# Side-chain substitutions in a minibinder against ribosomal protein L6

The target was 50S ribosomal protein L6 from the PVC group.

Target sequence: MTSIEGVGFKAAVQGTNLNLSLGFSHPILFPIPKDIKITVADQTKITIQGADKKVVGQVAADIRRYYPPEPYKGKGVRYAGEQIRRKEGKTVQ

Starting binder sequence: MSAAALELIRALRQNYTLIAQDYDEIARRRPGRRELRRFIIVLRGFYRTLDRFIREQQESIDPAILRRLRRERRDVRRWIRRLERYYRRYFQ

Modelled complex:
């Protein structure tokens, strides 16, 4: 199970697709793989569940790629628990 | 070809259509640095997804569909190159 959260975009499940509103005139329709369950809270918190952790990770990475984190202002898509990773990455750099 | 693969193809073709419309709008006006950078990122993300699908499924996809997907991949790459050149020229 992997969770990601976005600031400055909105997401909603639409049938077999995840609708990603990235701030342009038209959204991106992200197809949800067959054995993957995606749920969305508050239009910004995306939870990805599946038996194959490799596929779950790939889906999370693909979504994040559409809106990578911007400098410290928090805009973009980040992983849940990235606060722990952010502390390690920023502190040790 | 599986039902899951057909749904993926439908979504990819839908996204291409939507992205092409956004590209035409952005190409006609002078976008700001942030908007242009973000749209280039969207194009690159879509290109990677489309390219991965083609590479993984090219032996199992109907030839006519494969030709269309390859044409669309080529278009997206062309748009990325044009917009990156514009970005470099005007925004550094």
């Amino acid at each position: 199970m992997t969770s990601i959260e976005g600031v400055g975009f909105k997401a909603a499940v639409q049938g077999t697709n995840l609708n990603l509103s990235l701030g342009f005139s038209h959204p991106i329709l992200f197809p949800i793989p067959k054995d993957i369950k995606i749920t969305v809270a508050d239009q910004t918190k995306i939870t990805i569940q599946g038996a194959d952790k490799k596929v779950v990770g790939q889906v999370a990475a693909d979504i994040r790629r559409y809106y990578p984190p911007e400098p410290y202002k928090g805009k973009g898509v980040r992983y849940a628990g990235e606060q722990i990773r952010r502390k390690e990455g920023k502190t040790v750099q | 070809m599986s039902a899951a693969a057909l749904e993926l193809i439908r979504a990819l073709r839908q996204n291409y259509t939507l992205i092409a419309q956004d590209y035409d709008e952005i190409a006609r006006r002078r976008p700001g640095r942030r908007e242009l950078r973000r749209f280039i990122i969207v194009l690159r993300g879509f290109y990677r997804t489309l390219d991965r699908f083609i590479r993984e499924q090219q032996e199992s996809i109907d030839p006519a569909i494969l030709r269309r997907l390859r044409r669309e991949r080529r278009d997206v790459r062309r748009w990325i190159r044009r917009l990156e050149r514009y970005y470099r020229r005007y925004f550094q």

All structures and effects on binding were computed rather than measured, and reflect how a structure prediction model judged the interface.

## 1. R38Y

The starting binder served as the reference, meaning the best design so far. Its Arg38, in helix 2, hydrogen-bonded to the backbone of target Leu22 and lay against Phe24 and Tyr67. Substituting tyrosine weakened the modelled interaction. No reliable pose emerged, but tyrosine probably could not reproduce the reach and hydrogen bonding of arginine.

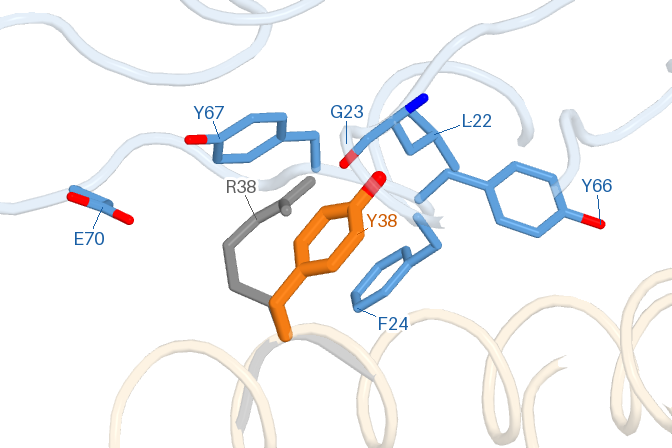
R38Y laid onto the reference pose near Leu22, Phe24 and Tyr67, with the old side chain gray, the new one orange and target residues blue. Here and below, any dashes link polar atoms that lie close in one sampled model; the text follows the consensus of the predictions, so the two can differ.

## 2. R52Q

Binder Arg52, in helix 2, formed a salt bridge with target Asp62 while lying near the like-charged Arg65. Its replacement by glutamine was predicted to be damaging, and the binder's placement became uncertain. The attraction to Asp62 presumably mattered more than any repulsion from Arg65.

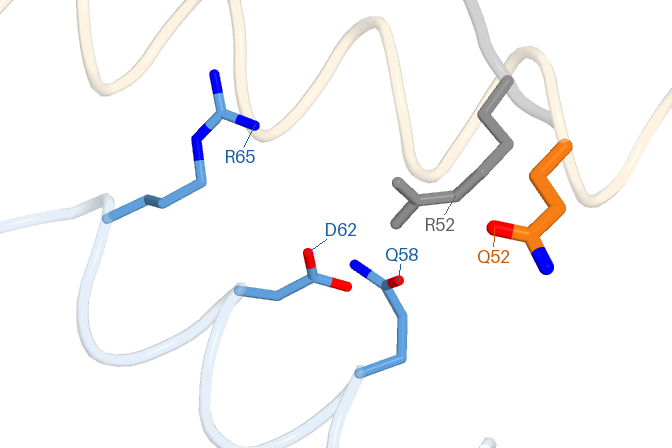
R52Q with target Gln58, Asp62 and Arg65.

## 3. R38M

This design put methionine in place of binder Arg38, which contacted target Leu22, Phe24 and Tyr67. The modelled interaction got weaker, with no dependable pose. Methionine is long and flexible but cannot donate a side-chain hydrogen bond, suggesting that nonpolar packing alone was insufficient here.

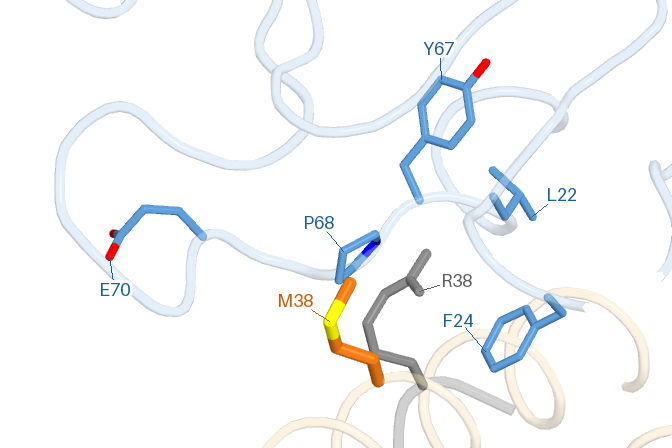
R38M with target Leu22, Phe24 and Tyr67.

## 4. I26V

Ile26, in binder helix 1, rested against Phe24 in a target loop. Shortening it to valine was predicted to be damaging. The complex was too uncertain to inspect, although the missing carbon may have loosened the fit around the aromatic ring.

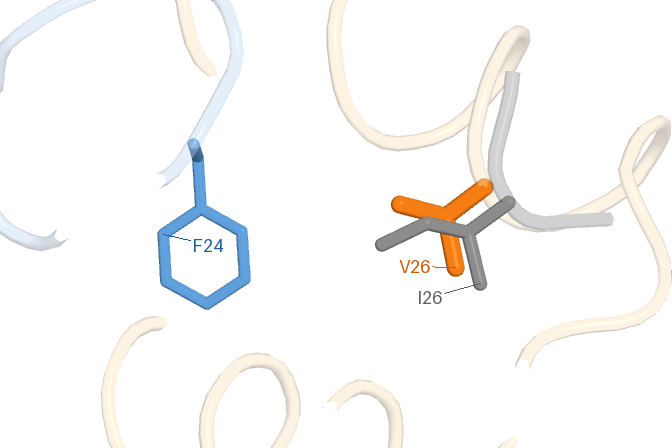
I26V beside target Phe24.

## 5. F39S

Binder Phe39 met target Phe24 from helix 2. With serine in its place, the modelled interaction weakened and the arrangement of the chains was left in doubt. A small polar side chain would be expected to leave Phe24 poorly covered, and might also unsettle the binder's own packing.

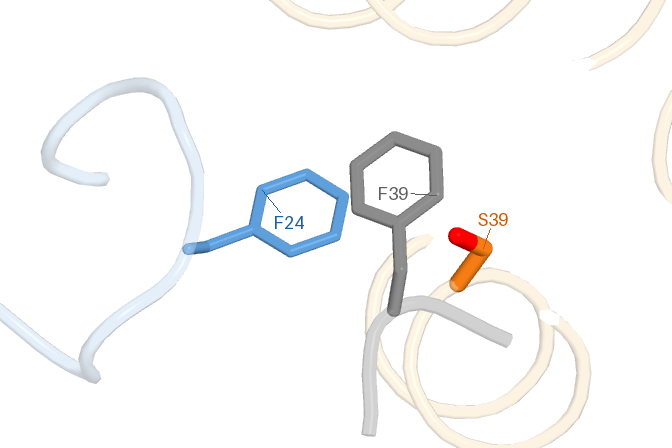
F39S beside target Phe24.

## 6. N15S

In helix 1, binder Asn15 lay against Ile28 and Leu29 of a target strand and hydrogen-bonded to the Leu29 backbone. Serine was predicted to be tolerated, and the reference was retained.

Ser15 kept the hydrogen bond but lost the packing. Elsewhere, binder Leu12 met target Pro31, while binder Ile41 packed against target Tyr66 and binder Phe46 made a backbone hydrogen bond with it. The preserved bond and these additions may have offset the loss.

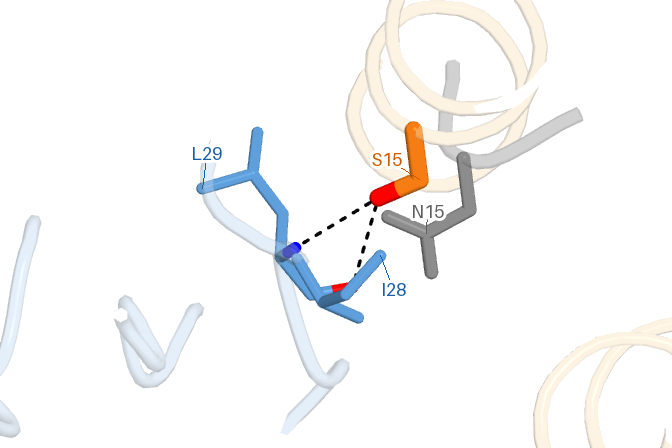
N15S with target Ile28 and Leu29.

## 7. R38F

Phenylalanine was substituted for binder Arg38, the residue linking the target's Leu22 backbone with Phe24 and Tyr67. This was predicted to be damaging and gave no trustworthy pose. Together with tyrosine and methionine, it suggested that hydrophobic bulk could not replace a long, positively charged hydrogen-bond donor.

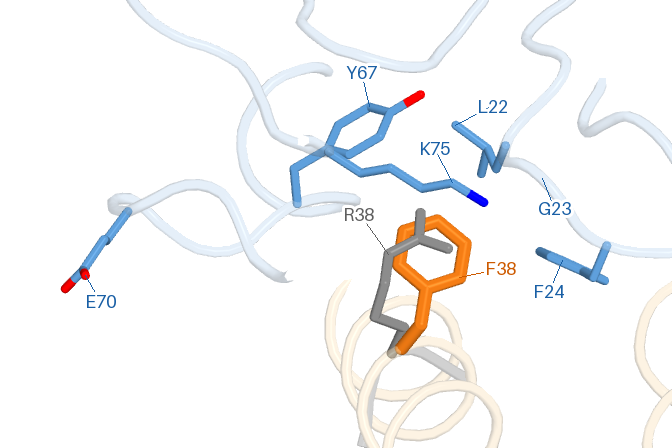
R38F with target Leu22, Phe24 and Tyr67.

## 8. I41V

Binder Ile41, in helix 2, sat against Pro68 in a target loop. Changing it to valine left the modelled interaction essentially unchanged, so the reference stood. Val41 still reached Pro68, implying that the extra carbon of isoleucine was dispensable here, unlike at position 26.

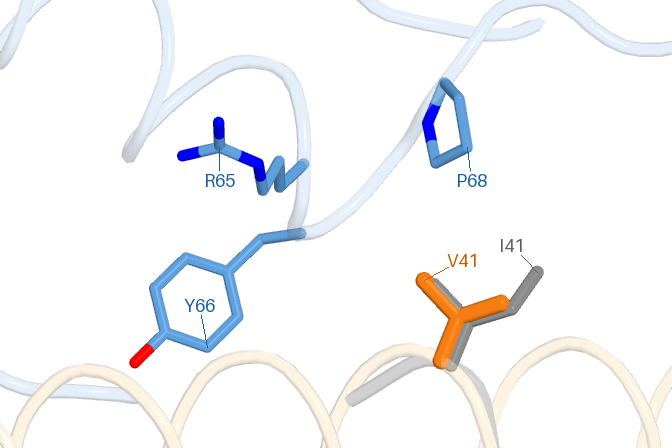
I41V with target Arg65, Tyr66 and Pro68.

## 9. D22R

Asp22, in binder helix 1, packed against target His26 and hydrogen-bonded to both its backbone and its side chain. The modelled interaction grew weaker when arginine replaced it, and no convincing pose was found. Arginine is longer and donates hydrogen bonds where aspartate accepts them, so it probably could not sustain this close pairing.

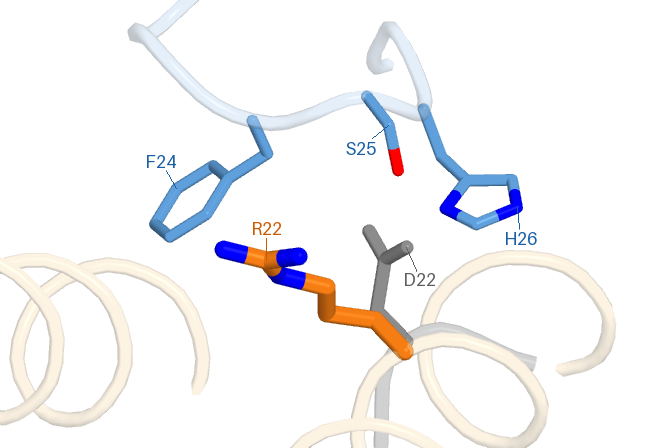
D22R with target Phe24, Ser25 and His26.

## 10. N15V

Valine replaced binder Asn15, which touched target Ile28 and bonded to the Leu29 backbone. The substitution was predicted to be damaging, leaving the binding geometry unresolved. Unlike asparagine and serine, valine has no polar side-chain group, which pointed to the hydrogen bond as the main contribution of this position.

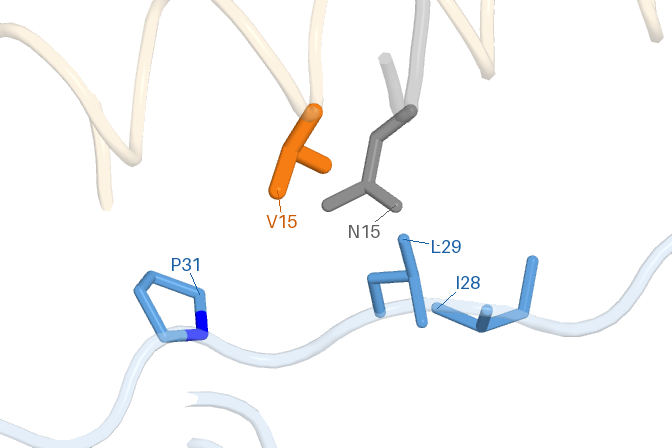
N15V with target Ile28, Leu29 and Pro31.

## 11. R34G

Binder Arg34, in helix 2, made only marginal contact with target Glu70. Glycine at this position weakened the modelled interaction and yielded no secure pose. So faint a contact hardly explained the result, though glycine may have destabilized the helix or removed a longer-range attraction to Glu70.

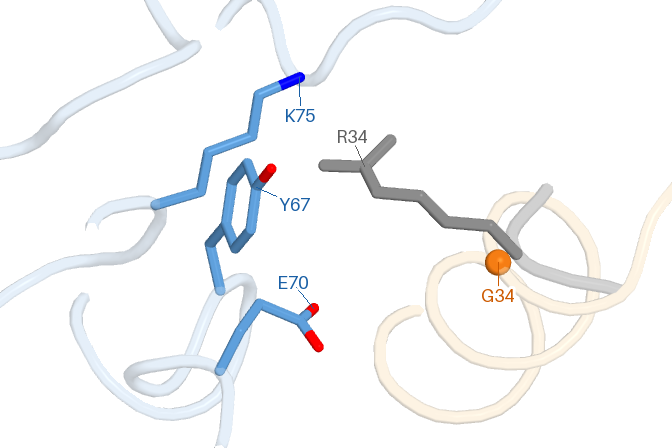
R34G with target Tyr67, Glu70 and Lys75.

## 12. E7N

Glu7, early in binder helix 1, only grazed target Thr16. Its substitution by asparagine was predicted to be advantageous, and this design became the reference. Asn7 had no persistent contact with the target, so the contacts did not account for the gain.

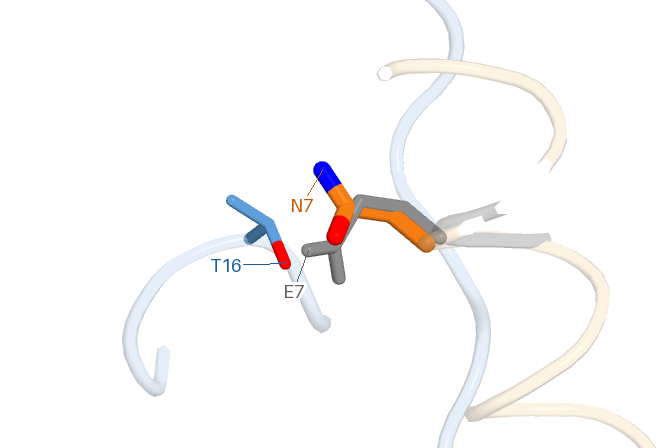
E7N near target Thr16.

## 13. N15D

In the reference carrying E7N, binder Asn15 still packed against target Leu29 and hydrogen-bonded to its backbone. Aspartate made the modelled interaction much weaker, and the binder could not be placed reliably.

Aspartate resembles asparagine in shape, but its carboxylate cannot donate a hydrogen bond and is costly to bury. A need for a neutral donor would fit every variant here, since serine has one and valine and aspartate do not.

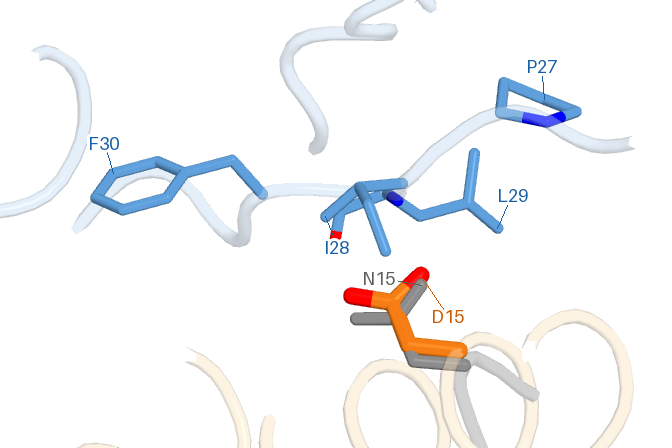
N15D laid onto the reference pose beside target Ile28, Leu29 and Phe30.

## 14. F46Y

Binder Phe46, in helix 2, brushed Tyr66 on a target helix. Tyrosine was predicted to be tolerated, and the reference stayed as it was. Tyr46 made similarly slight contact with Tyr66, so the added hydroxyl apparently offered little to the interface.

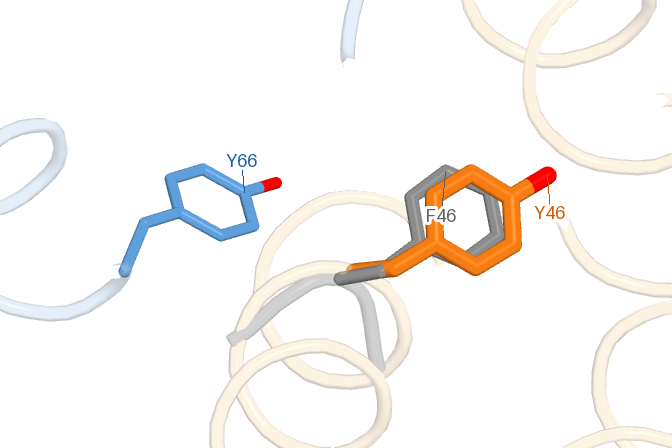
F46Y beside target Tyr66.

## 15. G45A

Gly45, within binder helix 2, scarcely reached target Tyr66. With alanine there, the modelled interaction became much stronger, making E7N/G45A the reference.

Ala45 packed against both Arg65 and Tyr66 of the target. Its methyl group probably filled a gap between the binder and target helices. Alanine also favors helical structure far more than glycine does, which may have steadied the binding surface.

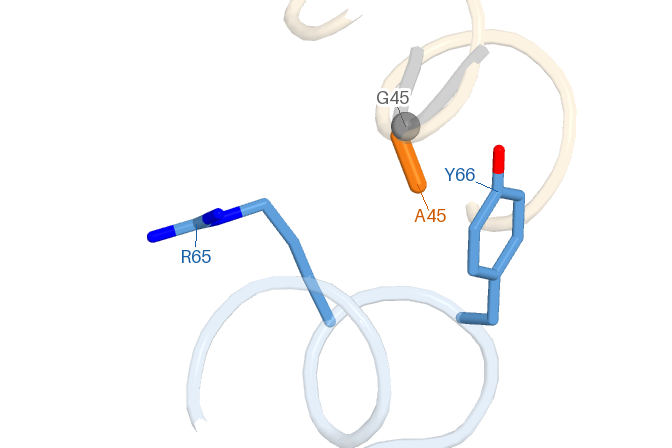
G45A with target Arg65 and Tyr66.

## 16. A4E

Ala4, near the start of binder helix 1, had no lasting contact with the target. Glutamate made no appreciable difference to the modelled interaction and was not carried forward.

Glu4 lay against target Lys34 and hydrogen-bonded to its backbone. At the edge of the interface, such a bond may only have replaced one with water.

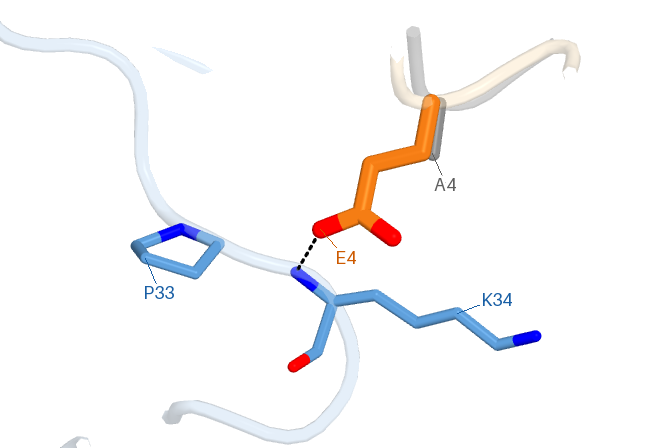
A4E with target Pro33 and Lys34.

## 17. T49L

Binder Thr49, a helical turn beyond Ala45, lightly touched target Tyr66. Leucine was predicted to be advantageous, and E7N/G45A/T49L became the reference.

Leu49 packed against target Phe30, Asp62 and Tyr66, and binder Phe46 now also rested against Tyr66. The longer, nonpolar side chain probably covered this partly aromatic surface better than threonine, and is also better suited to a helix.

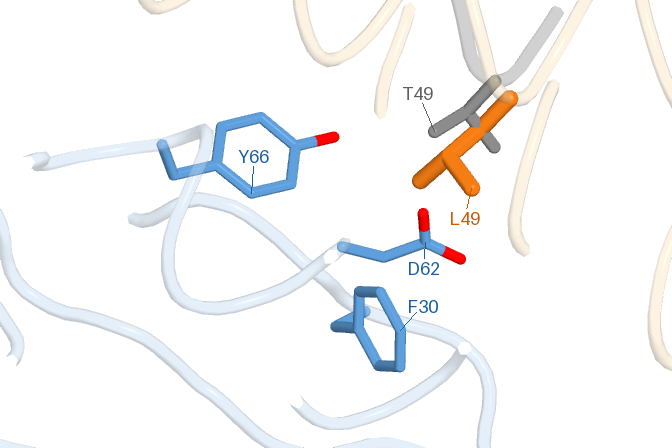
T49L with target Phe30, Asp62 and Tyr66.

## 18. L8F

Leu8, in binder helix 1, lay against target Pro31. Phenylalanine was predicted to be neutral, leaving the reference unchanged.

Phe8 reached both Pro31 and Pro33 of the target. Binder Leu49, however, gained contact with Pro31 while losing Asp62 and Tyr66. The larger ring seemed to redistribute the packing without improving it overall.

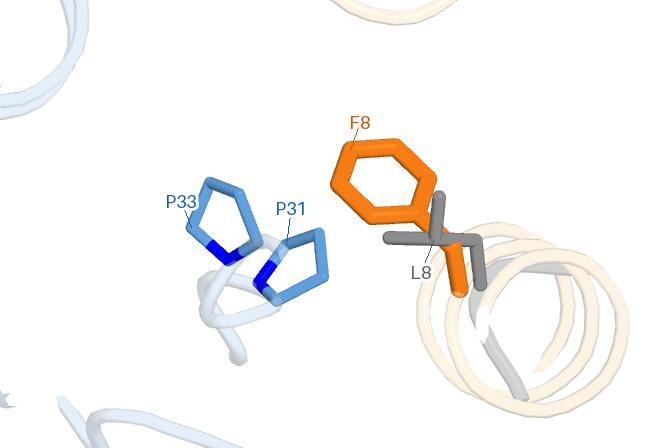
L8F with target Pro31 and Pro33.

## The best design and the preferences of the target

The best design was E7N/G45A/T49L. Its interface was predicted with confidence, and its modelled interaction was much stronger than that of the starting binder.

Final binder sequence: MSAAALNLIRALRQNYTLIAQDYDEIARRRPGRRELRRFIIVLRAFYRLLDRFIREQQESIDPAILRRLRRERRDVRRWIRRLERYYRRYFQ

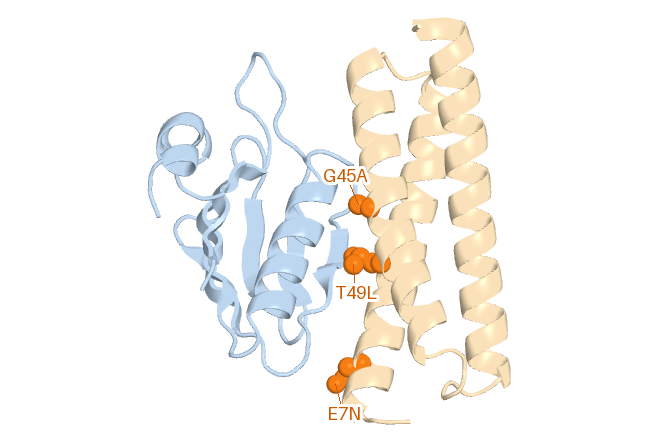
The whole final complex, with the target pale blue, the binder pale orange and the side chains that differ from the start as orange spheres.

The predictions favored close nonpolar packing around two aromatic residues of the target. Near Tyr66, they preferred alanine to glycine at binder position 45, the largest gain, and leucine to threonine at 49. Around Phe24, they favored keeping the full bulk of binder Ile26 and Phe39. Binder Val42 touched both aromatic residues but was not varied.

They also favored specific polar groups on the binder: a small neutral donor at 15 for the target's Leu29 backbone, aspartate at 22 for His26, arginine at 38 for the Leu22 backbone and arginine at 52 for Asp62. Binder Arg34 also appeared worth keeping, and in the final model it formed a salt bridge with target Glu70 and a hydrogen bond with Tyr67. Asparagine was preferred to glutamate at 7 for reasons that remained unclear, while positions 4, 8, 41 and 46 tolerated the substitutions tried without predicted benefit.

The predictions argued against glycine at 34 or 45, smaller side chains facing target Phe24, hydrophobic or aromatic replacements for Arg38, and removing the charge at 52 or reversing it at 22. At position 15 they disfavored valine and, most strongly, aspartate.